The target is a DUF721 domain-containing protein from Rickettsiaceae.

Target sequence: MKSIINDVNKIVRKSLNRTHPAMADIMINWGSIVGGKFGKISHPVKITTEYENKKKINTLHIRADNSSVSVELSFQQGIIIERIAIYLGYKAINKIRIIV

Starting binder: DLEELKEIAEAVEEFYRFAYYHLSPEEQEEIRRAYRRFLEAVEDLMNGGTGDVEPVSMFVTYFYDLMDLLSRLRDSISPEARRKHKKAFELIL

Co-folded model of the target and the binder:
């Protein structure tokens, strides 16, 4: 029996096939990455790529539901980067940008 | 993809309507908020068309938020009701 969760994940991966390869996994695992509290009041938006000293630097943009959440999330940036690396098995994200 | 989204939303609604009446007033308030956010995200995704990634992110985030909440609240539903509706619980959870 196929679960509805598998159907959702399939739609997500298909919809994001032209984006950064990590994007779908970050979306699907968002609650585990940021914790149950922040998972309800924020969501990932996009990954942008810049080059610094010939190294690819990926920034994850996160939308917070309000300014209070944005401040709280800002103290978690290093942890979020580390948890994403653990979930994906490589350091996909180097920086966090929080928007409201 | 729109037909798949509609089928998903209908399955979630059916389960939500069943689960709701087995919950305390506090749990009902909590799940109602999560369900409404999920529906808004579904509507935005169905109406938003192509090209924008953020509606997909909101849909996924709110879907999993609702699934997590339903999972936490399943113990509030009697073991007899859970066994009687086992297929519905397995389909969603």
């Amino acid at each position: 029996m196929k679960s509805i969760i598998n159907d959702v994940n399939k739609i997500v991966r298909k919809s994001l096939n032209r984006t950064h390869p990590a994007m779908a996994d970050i979306m699907i695992n968002w609650g585990s990455i940021v914790g149950g509290k922040f998972g309800k009041i924020s969501h990932p938006v996009k990954i942008t790529t810049e080059y610094e000293n010939k190294k690819k630097i990926n920034t994850l943009h996160i939308r917070a539901d309000n300014s209070s959440v944005s401040v709280e999330l800002s103290f978690q940036q290093g942890i979020i980067i580390e948890r994403i690396a653990i979930y994906l098995g490589y350091k996909a994200i180097n920086k966090i940008r929080i928007i409201v | 993809d729109l037909e798949e989204l509609k089928e998903i939303a209908e399955a979630v609604e059916e389960f939500y309507r069943f689960a709701y009446y087995h919950l305390s007033p506090e749990e009902q308030e909590e799940i109602r908020r999560a369900y409404r956010r999920f529906l808004e995200a579904v509507e935005d995704l169905m109406n938003g068309g192509t090209g924008d990634v953020e509606p997909v992110s909101m849909f996924v985030t709110y879907f999993y938020d609702l699934m997590d909440l339903l999972s936490r609240l399943r113990d509030s539903i009697s073991p007899e009701a859970r066994r009687k509706h086992k297929k519905a619980f397995e389909l969603i959870l």

All structures and effects here come from prediction rather than measurement, and real binding may differ.

The first step changes E to R at position 4, R to S at 37 and M to F at 58, and the binder is predicted to underperform the starting design. R4 gains a salt bridge to target D7, but S37 gives up the arginine's links to target D65 and the K40 backbone. F58 shifts from target H43 to V45 and R63, while binder E54 loses its hold on H43 and R63. Those polar losses probably outweigh the gain.

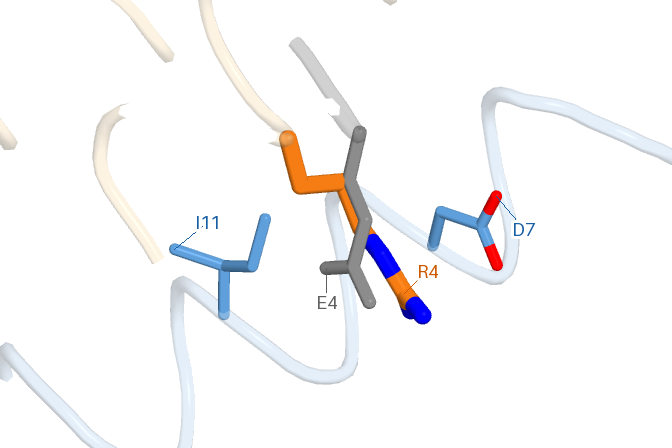
E to R at position 4 near target D7 and I11, with the old side chain gray, the new one orange and target residues blue. Each close-up shows one of several predicted models, with close polar atoms joined by dashes; some don't hold up in repeat predictions, and the text doesn't count them.

Next come E to R at 54, V to D at 56 and T to E at 61, and this variant ranks far lower for predicted binding. The model cannot place it reliably, so only the old contacts offer clues. D56 would put a charge against the target's hydrophobic V12 and L16, and R54 would face target R63, the glutamate's former salt-bridge partner.

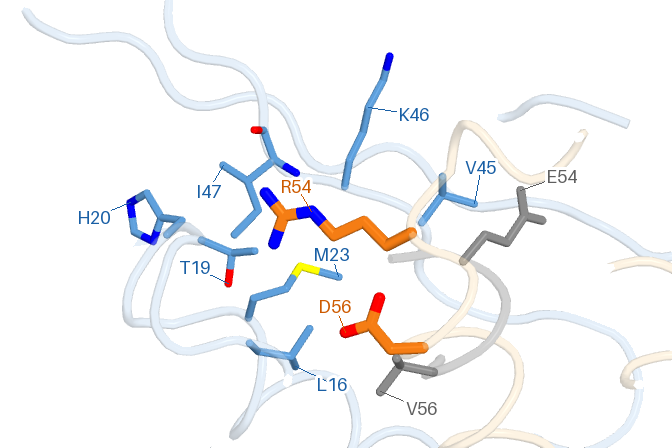
V to D at 56 and E to R at 54, laid onto the earlier pose near target L16, H20, M23 and V45.

For S to P at 57 with F to L at 63, the computed call is strongly unfavorable, again without a trustworthy complex. Proline cannot replace the serine's hydrogen bond to the target P44 backbone and may distort the binder's third helix. Leucine offers less surface than the ring that covered target I4, I5 and V8.

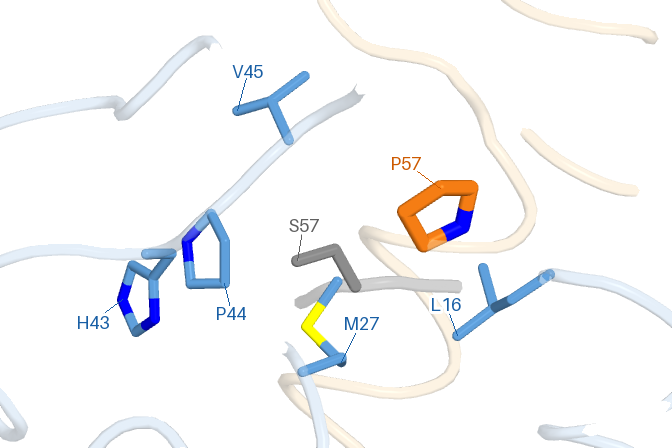
S to P at 57, with target L16, M27, H43 and P44.

Carrying E to K at 54, V to F at 56 and S to F at 57, the binder has impaired predicted binding. The rings reach more of the target, including S15 and W30. However, position 54 loses its salt bridge to target R63, and the hydrogen bonds from positions 37, 54 and 57 disappear. Extra bulk apparently does not repay those losses.

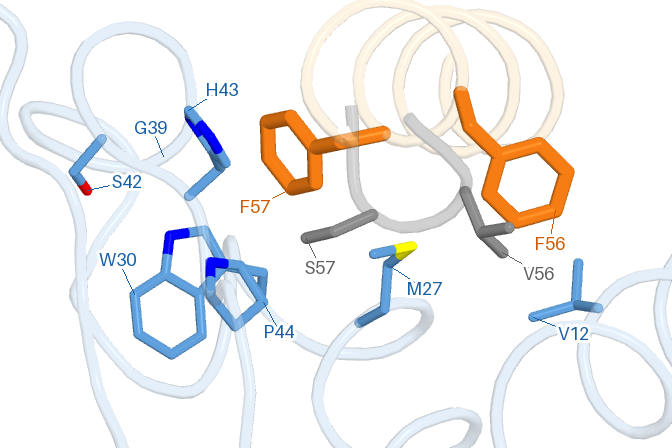
V to F at 56 and S to F at 57, among target V12, M27, W30 and H43.

With A to L at 11 and R to K at 37, modelled binding is essentially indistinguishable from the starting design's. L11 only grazes target I4, as alanine did. K37 drops the hydrogen bond to the target K40 backbone but keeps the salt bridge to target D65, so a positive charge may be enough here.

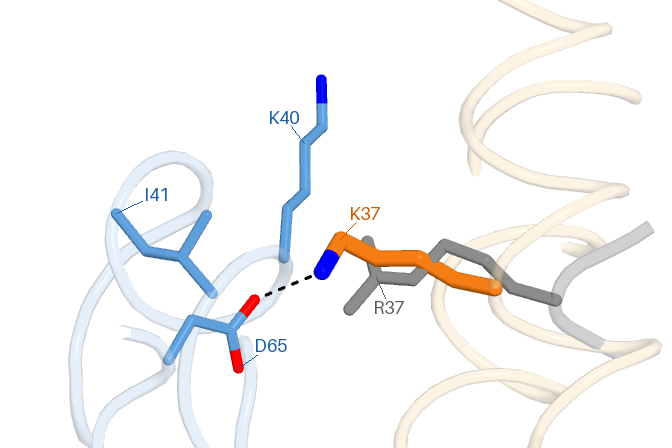
R to K at 37, beside target K40 and D65.

After E to Y at 4 and T to L at 61, the binder is expected to underperform the start. Y4 adds a hydrogen bond to target D7, and L61 rests on target H43 as threonine did. Binder R37 and D65 both lose contacts with target K40, which may mean that this edge sits less well.

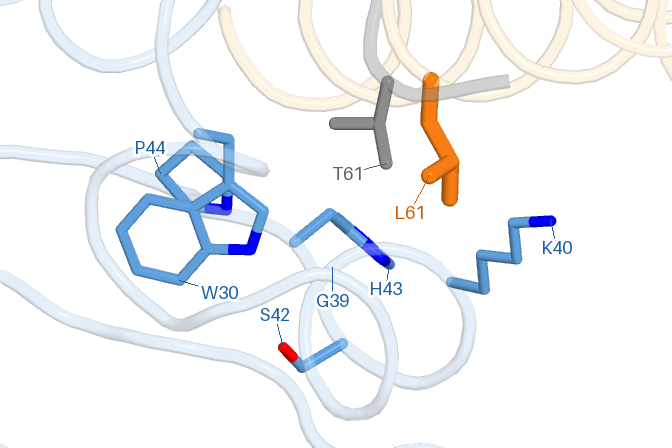
T to L at 61, near target K40, H43 and P44.

The variant with S to L at 57, K to L at 87 and L to Y at 91 ranks about equally for predicted binding. Y91 spreads along target K2, S3 and I4 and hydrogen bonds to D7, while position 87 stays out of the interface. L57 keeps target M27 but loses the bond to P44, and binder E54 and R37 lose hydrogen bonds too. Gains and losses plausibly cancel.

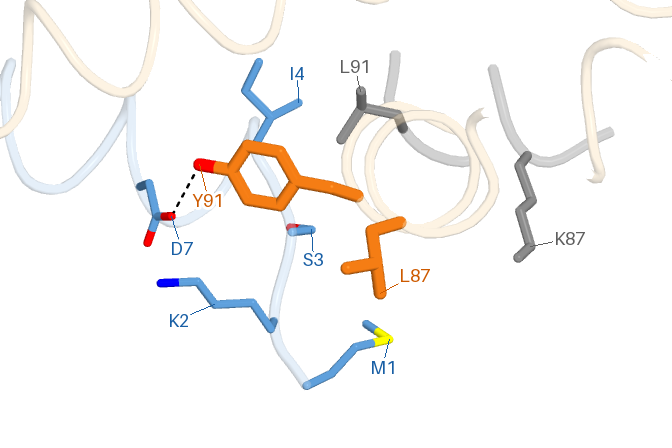
L to Y at 91 and K to L at 87, with target M1 through I4 and D7.

Changing I to Y at 8 and S to Y at 57 draws a very unfavorable prediction, with no dependable binding geometry. Binder I8 nestled among target I4, D7, V8 and I11, and S57 lay against M27 and P44. A tyrosine could crowd either spot.

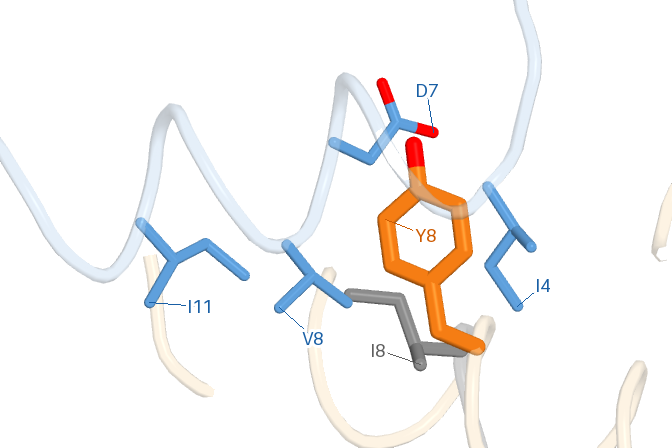
I to Y at 8, laid onto the earlier pose among target I4, D7, V8 and I11.

With I to V at 8, D to A at 65 and I to V at 92, predicted binding is about unchanged. The valine at 8 retains only target V8, V92 merely brushes target I4 and I5, and A65 still meets target K40. These positions seem to tolerate trimming. The starting design remains the best so far.

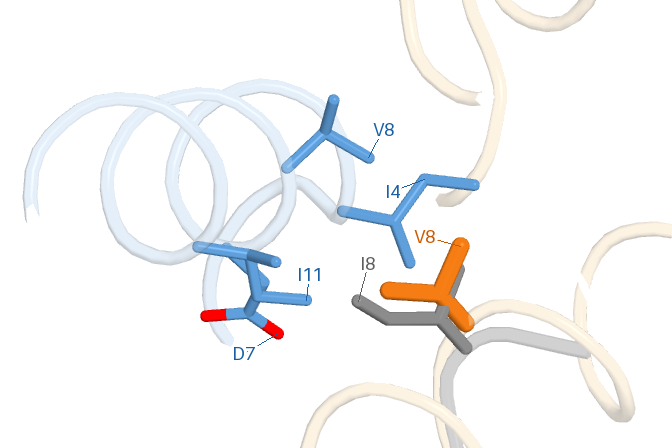
I to V at 8, with target I4, D7, V8 and I11.

Pairing I to V at 8 with V to L at 56 gives superior predicted binding. Binder V8 touches target I4 and V8, while L56 keeps target V12 and L16 and extends to M27. Leucine filling that hydrophobic patch is the likelier cause, since valine at 8 was just part of a neutral set, though neither is tested alone. Both changes carry forward.

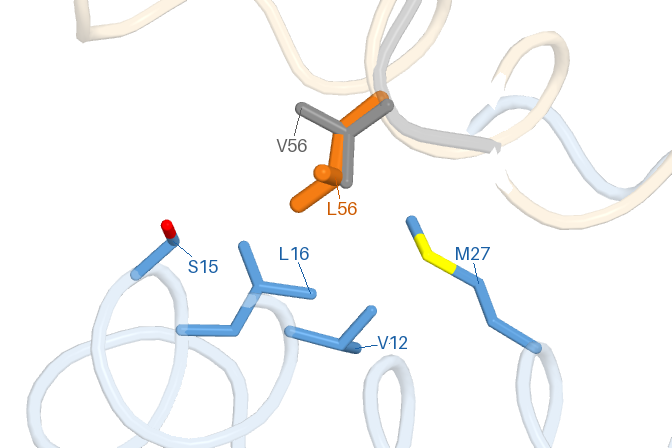
V to L at 56, among target V12, S15, L16 and M27.

With A to N at 11, D to L at 65 and L to Q at 91, the binder is predicted to underperform the best design so far. N11 meets target I4, L65 stays against target K40, and Q91 touches target M1 and makes a main-chain hydrogen bond with I4. The contacts don't explain the decline.

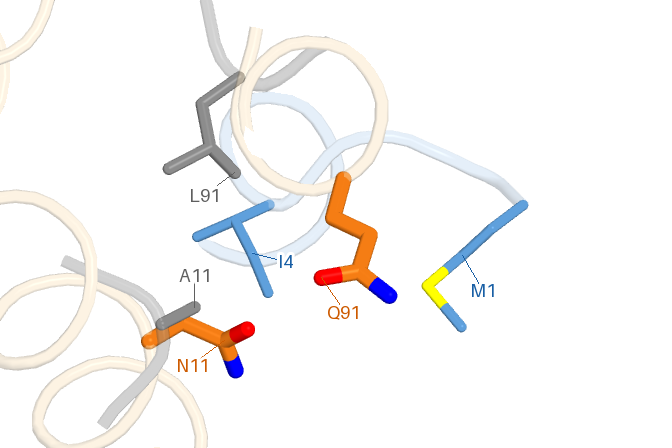
L to Q at 91 and A to N at 11 near target M1 and I4, with the old binder laid onto the new pose.

The next step, F to M at 59 and Y to F at 64, ranks lower for computed binding. M59 no longer covers target V8 and only skims I11. F64 keeps target I5 and reaches I28, but lacks the hydroxyl that bonded to N9. Either loss could account for the result.

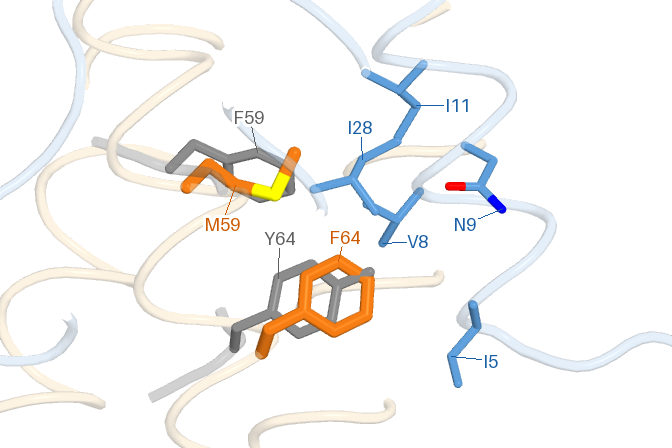
Y to F at 64 and F to M at 59, with target I5, V8, N9, I11 and I28.

For L to Q at 56 and M to L at 58, the prediction is sharply unfavorable, and the model finds no convincing arrangement. Glutamine would bring a polar amide against target V12, L16 and M27, echoing the earlier aspartate. The branched L58 might also fit poorly against target H43.

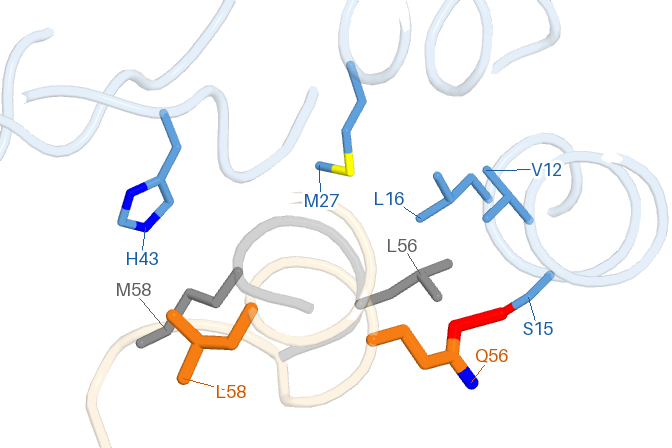
L to Q at 56 and M to L at 58, with target V12, L16, M27 and H43.

Carrying M to R at 58 and L to R at 91, the binder improves in predicted binding. R58 lies against target H43 as methionine did. Where L91 made only glancing contact, R91 packs against target I4, hydrogen bonds to the K2 and I4 backbones and forms a salt bridge with D7. That suggests position 91 contributes more, though the pair is not separated. Both arginines are kept.

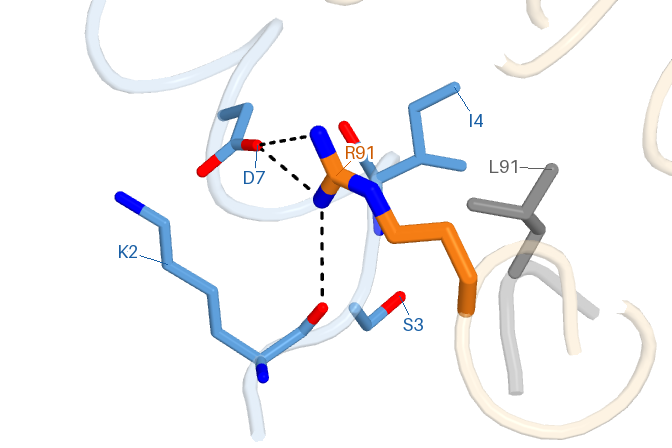
L to R at 91 with target K2, S3, I4 and D7, the old binder laid onto the new pose.

With E to Y at 54, D to R at 65 and R to V at 91, modelled binding is far inferior to that of the best design so far. Y54 still touches target H43 and R63, but without the hydrogen bond or salt bridge. V91 keeps only the main-chain bond to target I4, and R65 sets a positive charge beside target K40. All three plausibly spoil the charge matching.

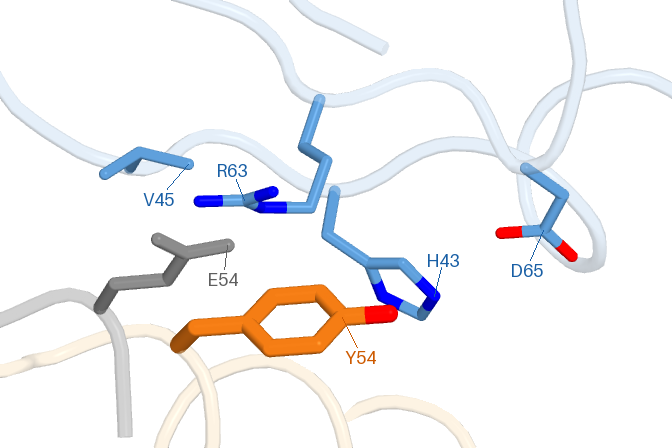
E to Y at 54, near target H43, V45 and R63.

Given A to L at 11, T to L at 50 and M to H at 67, the binder is predicted to outperform the best design so far. L11 and H67 settle against target I4 and I5, which their predecessors hardly reached, and L50 brings a binder loop onto target I11. Binder V53 and L56 lose some packing, but fuller coverage of the target's first helix seems to compensate. All three changes are kept.

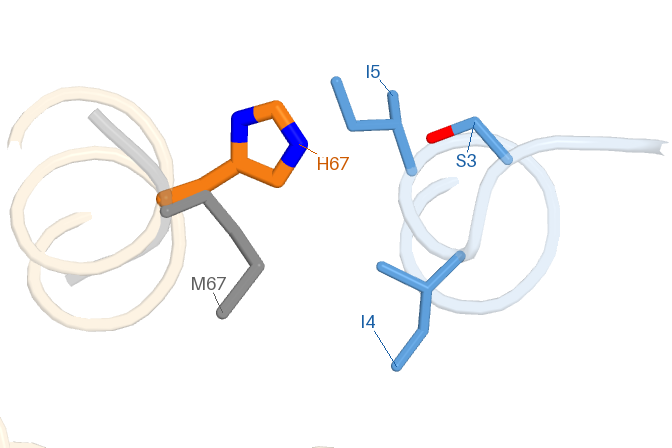
M to H at 67, beside target S3, I4 and I5.

That makes this the best design overall, with a confidently modelled interface and predicted binding far better than the start's.

Final binder: DLEELKEVAELVEEFYRFAYYHLSPEEQEEIRRAYRRFLEAVEDLMNGGLGDVEPLSRFVTYFYDLHDLLSRLRDSISPEARRKHKKAFERIL

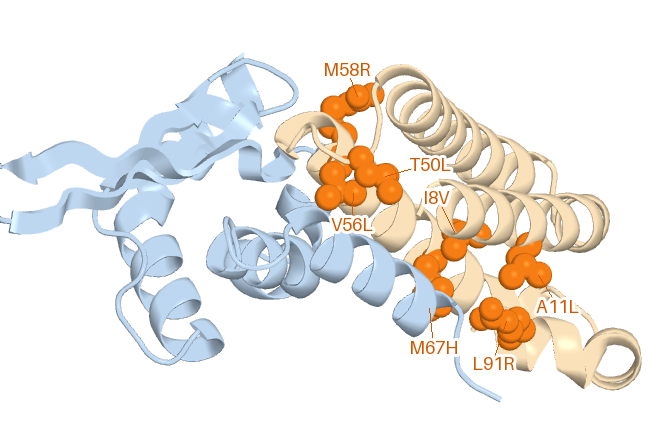
The final complex, target pale blue and binder pale orange, with side chains that differ from the start as orange spheres.

The predictions favor covering the target's hydrophobic I4, I5, V8, I11, V12, L16 and M27. On the binder, that means leucine at 56, aromatic rings at 59 and 63, and a compact aliphatic residue at 8, supported in the best design by L11, L50 and H67. Around that patch they favor matched polar partners: E54 for target H43 and R63, R91 for target D7 and the nearby backbone, Y64 for target N9, S57 for the P44 backbone, and a positive residue at 37 near target K40 and D65.

They disfavor variants with polar residues at 56, proline or aromatics at 57, tyrosine at 8, or loss of the glutamate at 54. Because every step combines changes, these preferences for single positions remain inferences.